# Nanobody recognition of a DUF2478 domain-containing protein

The target is a DUF2478 domain-containing protein from Aliiroseovarius crassostreae.

Target sequence: MKLAYVIAPGRGKTNELLAGVADALGERGLRLAGTVQLDTERAEEFHCDMDVLVLPDGPKIRISQYLGANARGCKLNPEALEMAVAATETQITKGADLLIVNKFGKQEAEGRGFRHAVGEALSRDIPAIIGVAGTTVDAFLDYVGDAEELPPEPDALLSWALEATGQTK

Starting nanobody, numbered sequentially along the chain: QVQLQESGGGLVQAGGSLRLSCAGSGRFSRFYIVAWFRQAPGKEREFVSSIDLAEGPTVYRDSVKGRFTIARDNAANAVYLQMNSLKPEDTAVYYCAAHSTTDNSLYWGQGTQVTVSS

All structures and outcomes described here come from computational prediction and assessment of the interface, and none has been measured.

## H99I

With H99I in CDR3, the modelled interface improves, and this variant becomes the running best. Histidine lies against target P59 and I61 and hydrogen-bonds to the backbone of target K60. Isoleucine gives up that bond and spans target I61 and M83, on a strand and a helix respectively. Its hydrocarbon side chain probably suits this nonpolar patch better, and the gain comes despite losses elsewhere, including the salt bridge from binder E55 to target K94.

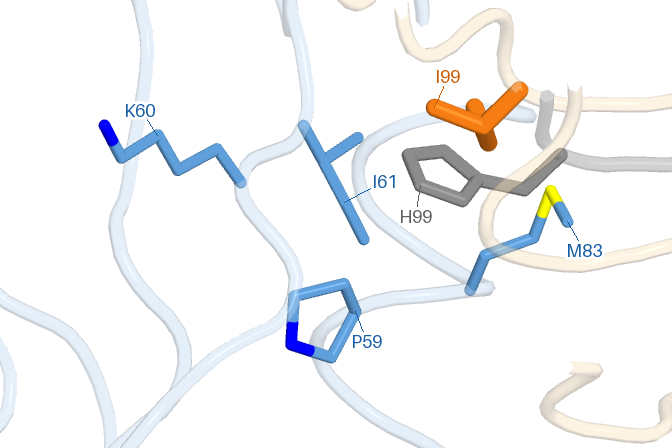
H99I beside target P59, K60, I61 and M83, with the old side chain gray, the new one orange and target residues blue. These views use one predicted model apiece and draw its polar contacts as dashes; the text goes by what most predictions agree on, which may be fewer bonds.

## I33F

I33F in CDR1 makes the modelled interface deteriorate sharply. Phenylalanine keeps the contacts with target P59 and M83 and adds A87, while binder F47 loses target E82. These small changes do not explain so large a setback, though a rigid ring may be hard to accommodate here.

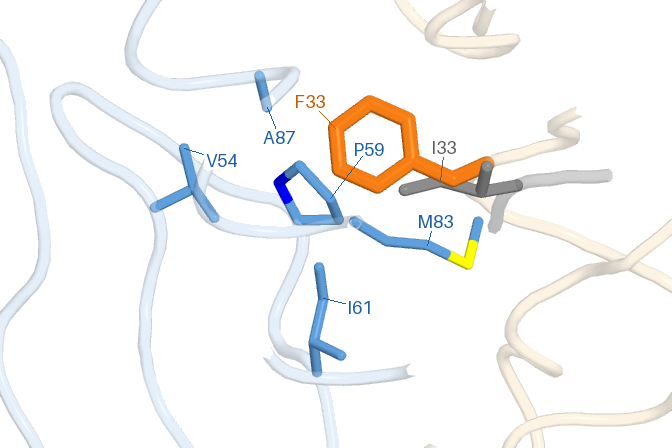
I33F with target P59, I61, M83 and A87.

## A35Q/N104K

The modelled interface deteriorates severely with A35Q in CDR1 and N104K in CDR3. In the running best, binder A35 touches target M83, and binder N104 lies along target K60, I61 and R62 while hydrogen-bonding to target D51. The variant cannot be placed reliably on the target, so its contacts are unknown and neither mutation can be singled out.

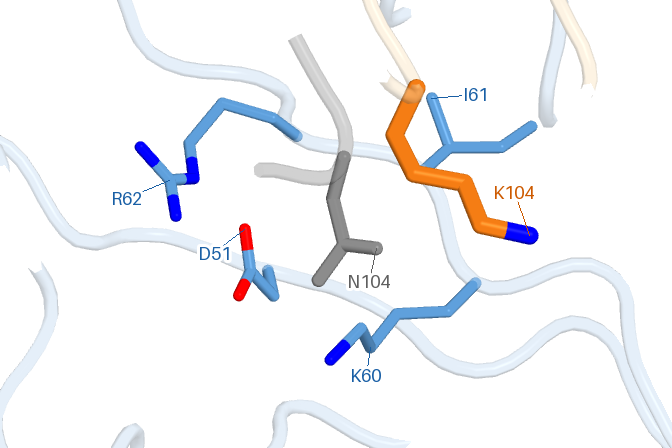
N104K with target D51, K60, I61 and R62.

## Y32H/S105Y

Y32H in CDR1 and S105Y in CDR3 leave the modelled interface essentially unchanged. Histidine preserves the contact with target P59. Where serine only grazes target R62, the new tyrosine rests against it and forms a hydrogen bond, yet the pair brings no net benefit.

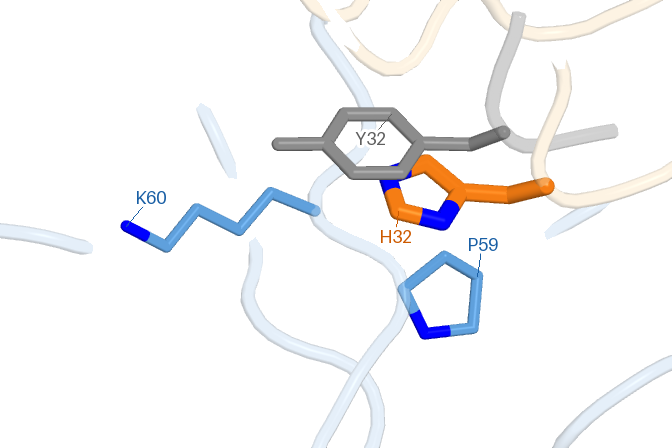
Y32H beside target P59 and K60.

## Y32Q/S105D

With Y32Q/S105D, the modelled interface holds steady. Glutamine also maintains contact with target P59, and binder F47 gains a backbone hydrogen bond to target E82. Aspartate, despite its complementary charge, engages target R62 no more than serine does.

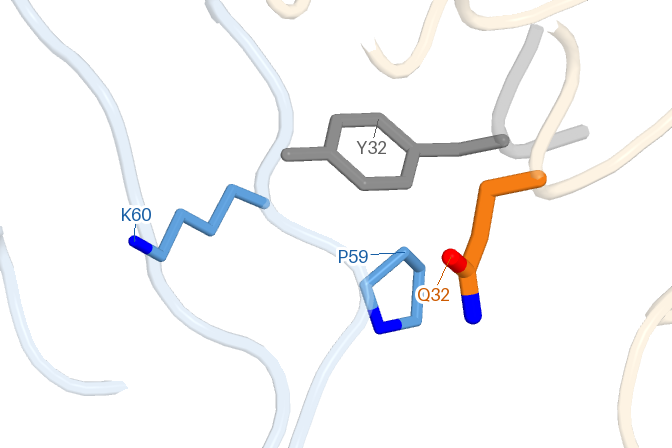
Y32Q beside target P59 and K60.

## S105F

S105F alone causes the modelled interface to deteriorate greatly. Phenylalanine makes fuller contact with target R62 than serine, so the contacts offer no clear cause. It lacks the hydroxyl that lets tyrosine hydrogen-bond there, which may matter, although the tyrosine variant also carries a second mutation.

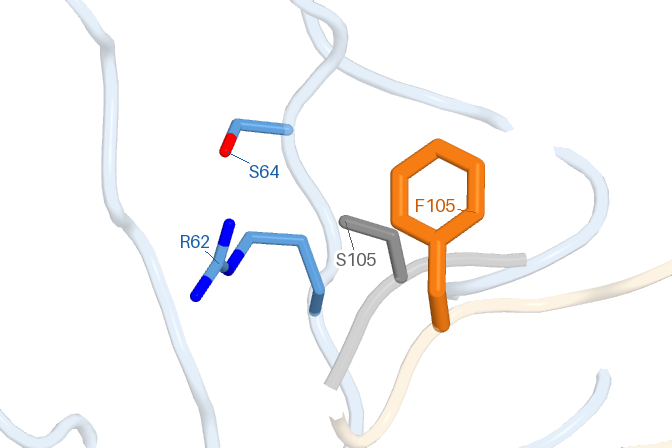
S105F with target R62 and S64.

## P57I/N104P

The modelled interface improves greatly with P57I in CDR2 and N104P in CDR3, and both join H99I in the running best. Binder P57 scarcely reaches target K94, whereas isoleucine covers T90, T93 and K94 on the target helix, plausibly using their methyl and methylene groups as a nonpolar surface.

Binder P104 loses the hydrogen bond to target D51 but keeps the strand contacts and the backbone bond with target R62, which proline can still accept through its carbonyl. Its ring may also steady the loop. Elsewhere, binder F37, R45 and D52 gain contacts with target E82, E79 and T90, respectively. This variant does not separate the contributions of its two mutations.

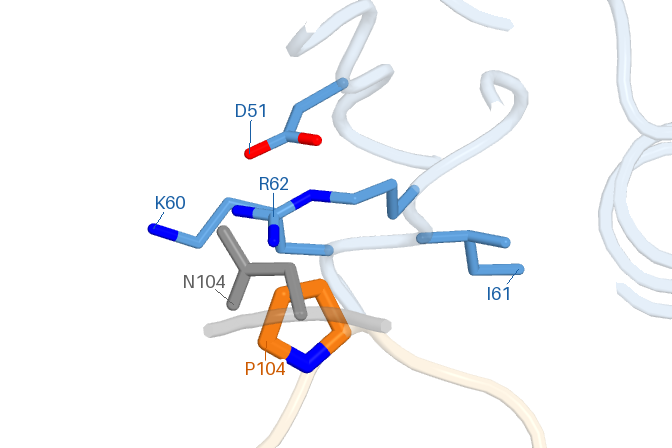
N104P with target D51, K60, I61 and R62.

## F28I/R30D

F28I/R30D in CDR1 has no appreciable effect on the modelled interface. Neither position makes lasting contact with the target before or after mutation, which probably explains why even a charge reversal is tolerated.

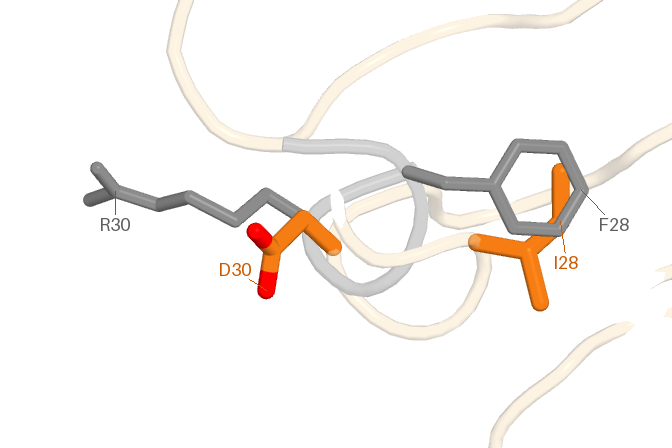
F28I and R30D, with no target residue near enough to draw.

## A54K

After A54K in CDR2, the modelled interface is much the same. Alanine has no persistent partner on the target, and the longer, positively charged lysine finds none either.

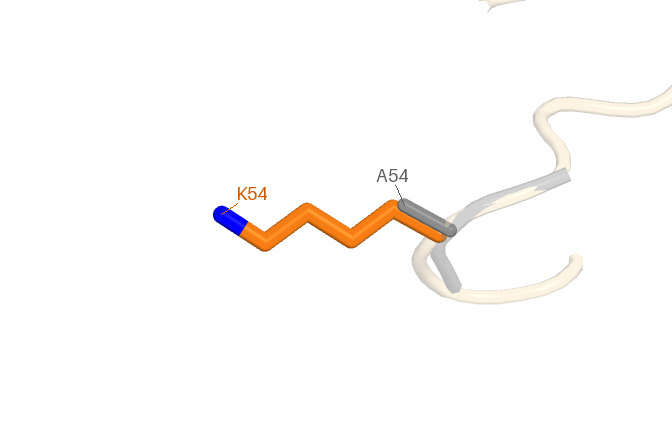
A54K, with no target residue near enough to draw.

## Y32F

Y32F leaves the modelled interface level with the running best. Both rings rest on target P59, suggesting that the tyrosine hydroxyl contributes little in this background.

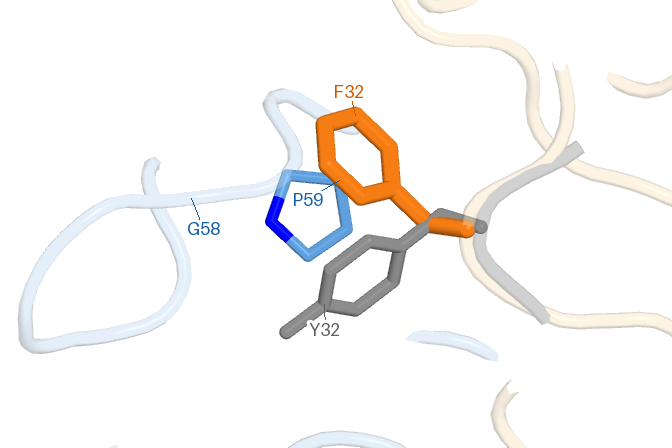
Y32F beside target G58 and P59.

## Y32Q/I99L

Combining Y32Q with I99L makes little difference to the modelled interface. Glutamine again keeps target P59. Leucine retains target P59 and I61 but loses M83, and binder D52 parts from target T90. Position 99 appears to tolerate another aliphatic shape of the same size.

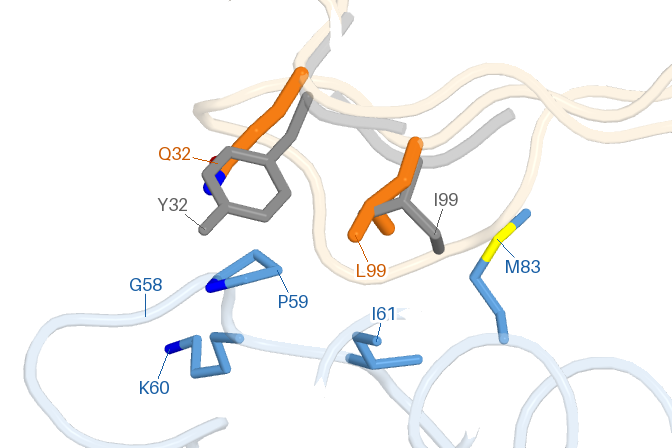
I99L and Y32Q with target P59, K60, I61 and M83.

## I33V/P104Y

Under I33V/P104Y, the modelled interface deteriorates. Valine keeps target M83 and trades A87 for P59, while tyrosine preserves the strand contacts and adds target D51. Binder V59 gains a contact, but binder R45, D52 and E55 lose their packing against target E79, T90 and K94. Either the shorter side chain at 33 or the replacement of proline could be responsible.

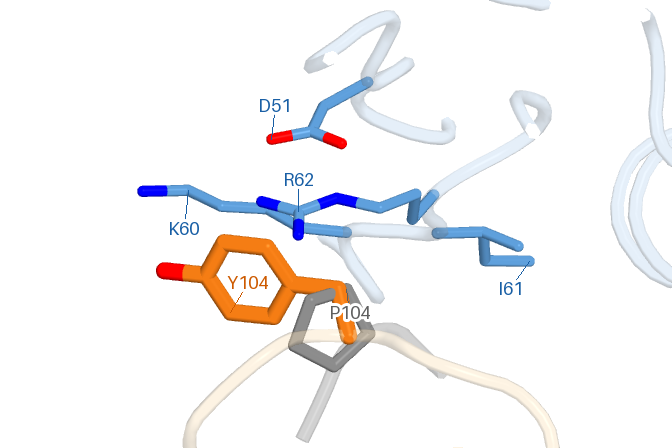
P104Y with target D51, K60, I61 and R62.

## P104A

The modelled interface deteriorates with P104A. Alanine touches the same target residues, K60, I61 and R62, and retains the backbone hydrogen bond, so no lost partner explains the result. This single mutation points to a role for proline itself, perhaps in holding the backbone in a shape that fits the target strand.

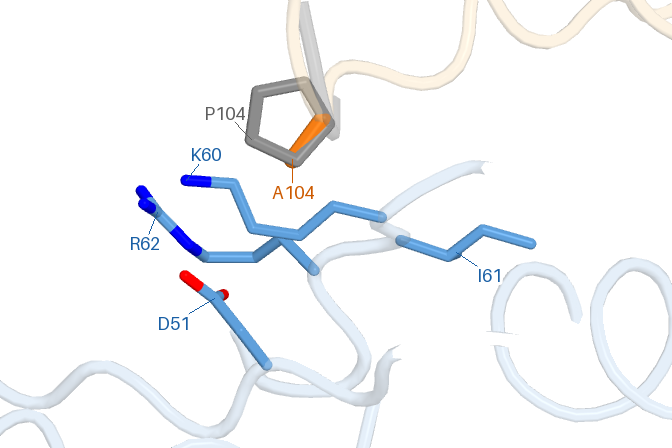
P104A with target D51, K60, I61 and R62.

## I33M/D52S

With I33M in CDR1 and D52S in CDR2, the modelled interface improves, and the pair is carried into the running best. Methionine keeps target M83 and A87 and extends to A86, as a long, flexible, nonpolar chain is well suited to do. Serine only brushes target T90, which aspartate contacts more fully, and binder I99 loses target P59. The gain could reflect better coverage of the helix, removal of a charge from the interface, or both.

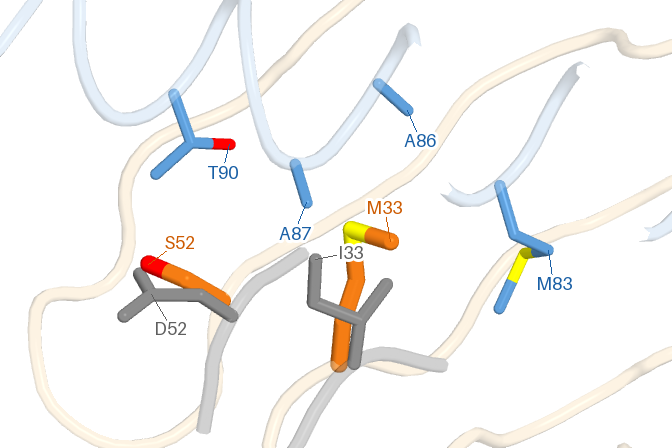
I33M and D52S with target M83, A86, A87 and T90.

## M33L

M33L produces no real change in the modelled interface, so methionine stays. Leucine reaches the same target residues, M83, A86 and A87, suggesting that nonpolar fit matters more than the sulfur atom.

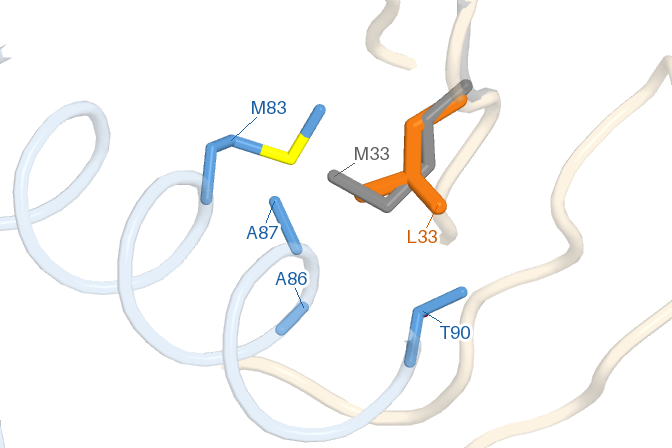
M33L with target M83, A86, A87 and T90.

## E55W/I99A

E55W in CDR2 and I99A in CDR3 together make the modelled interface deteriorate. Tryptophan still lies against target K94 but cannot form the salt bridge that glutamate makes in the running best. Alanine touches target M83 but falls short of I61, while binder F37 and L106 lose target M83 and E79, respectively. The lost charge pair and the thinner packing are both plausible causes.

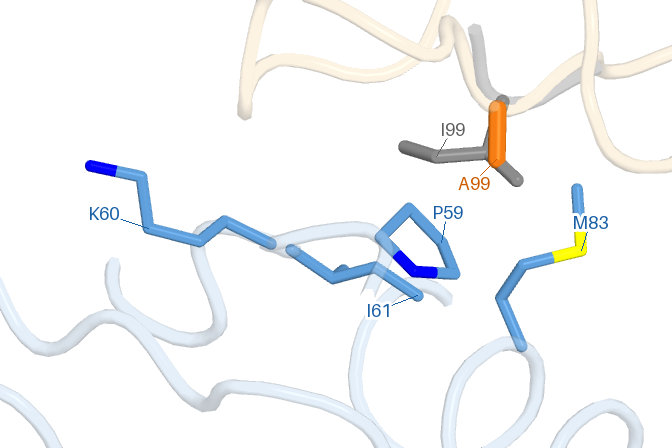
I99A with target P59, K60, I61 and M83.

## Y32W/V59I

The modelled interface stays about level with Y32W in CDR1 and V59I in CDR2. In the running best, binder Y32 touches target P59 and A87 and hydrogen-bonds to target Q91. Tryptophan exchanges that bond for packing against target T90 and Q91, apparently an even trade. At binder position 59, isoleucine meets target E89 just as valine does.

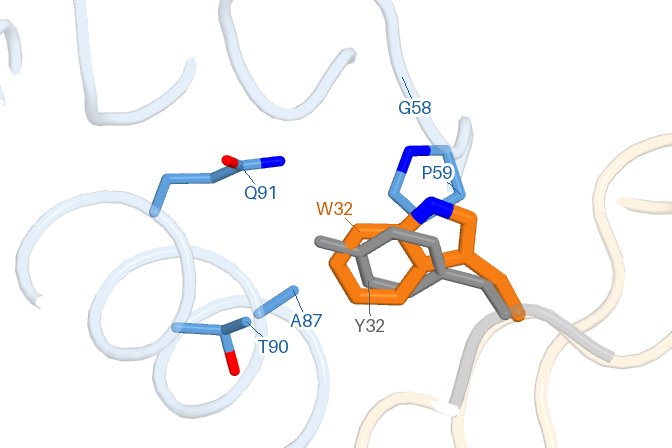
Y32W with target P59, A87, T90 and Q91.

## A98Y

A98Y in CDR3 leaves the modelled interface practically as it was. Tyrosine, like alanine, makes only glancing contact with target M83, so its extra bulk probably points away from the target.

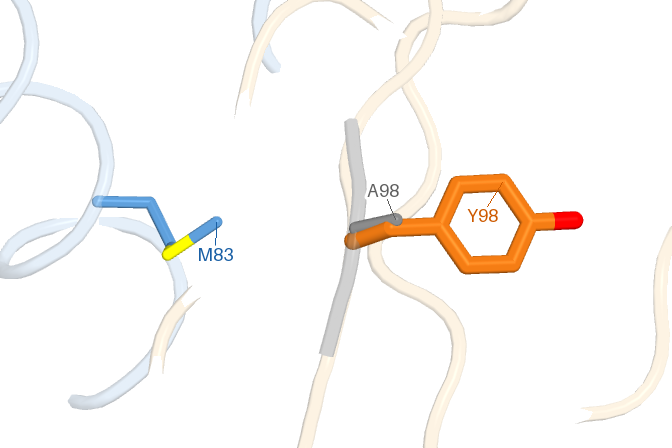
A98Y beside target M83.

## The resulting design

The best design overall carries I33M/D52S/P57I/H99I/N104P. Its modelled interface is greatly improved over the start and is predicted with confidence.

Final sequence: QVQLQESGGGLVQAGGSLRLSCAGSGRFSRFYMVAWFRQAPGKEREFVSSISLAEGITVYRDSVKGRFTIARDNAANAVYLQMNSLKPEDTAVYYCAAISTTDPSLYWGQGTQVTVSS

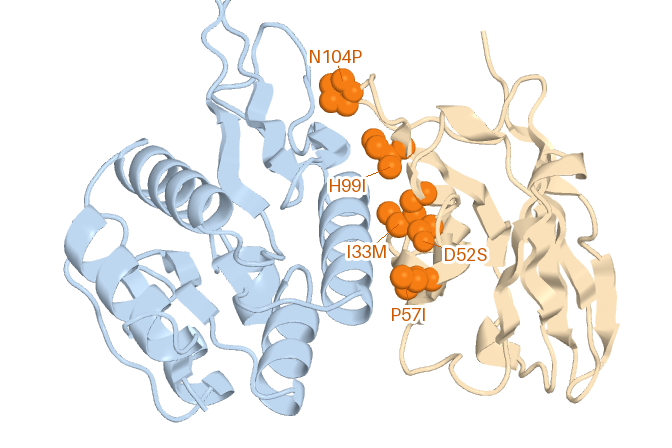
The whole final complex, with the target pale blue, the binder pale orange and side chains that differ from the start as orange spheres.

## What this target wants from a binder

The predictions favor medium-sized nonpolar side chains over the patch formed by target I61, M83, A86 and A87: methionine or leucine at binder position 33, and isoleucine or leucine at 99. Along the target strand they favor proline at binder position 104, with a backbone hydrogen bond to target R62. Farther along the helix, the preferred design places binder I57 against target T90, T93 and K94, keeps binder E55 paired with that lysine, and has serine at binder position 52, although none of these choices is tested alone.

Binder A35, F37, R45, F47, L106 and W108 complete the interface around target E79, E82 and M83 and remain as they began. Binder position 32 accepts varied side chains, and the mutations tried at 28, 30, 54, 59 and 98 offer no evident gain.

The predictions disfavor phenylalanine at binder positions 33 and 105 and alanine in place of P104. They also disfavor the pairs A35Q/N104K, I33V/P104Y and E55W/I99A. Added bulk and extra contacts are not enough in these models, where the shape of a side chain appears to matter as much as its reach.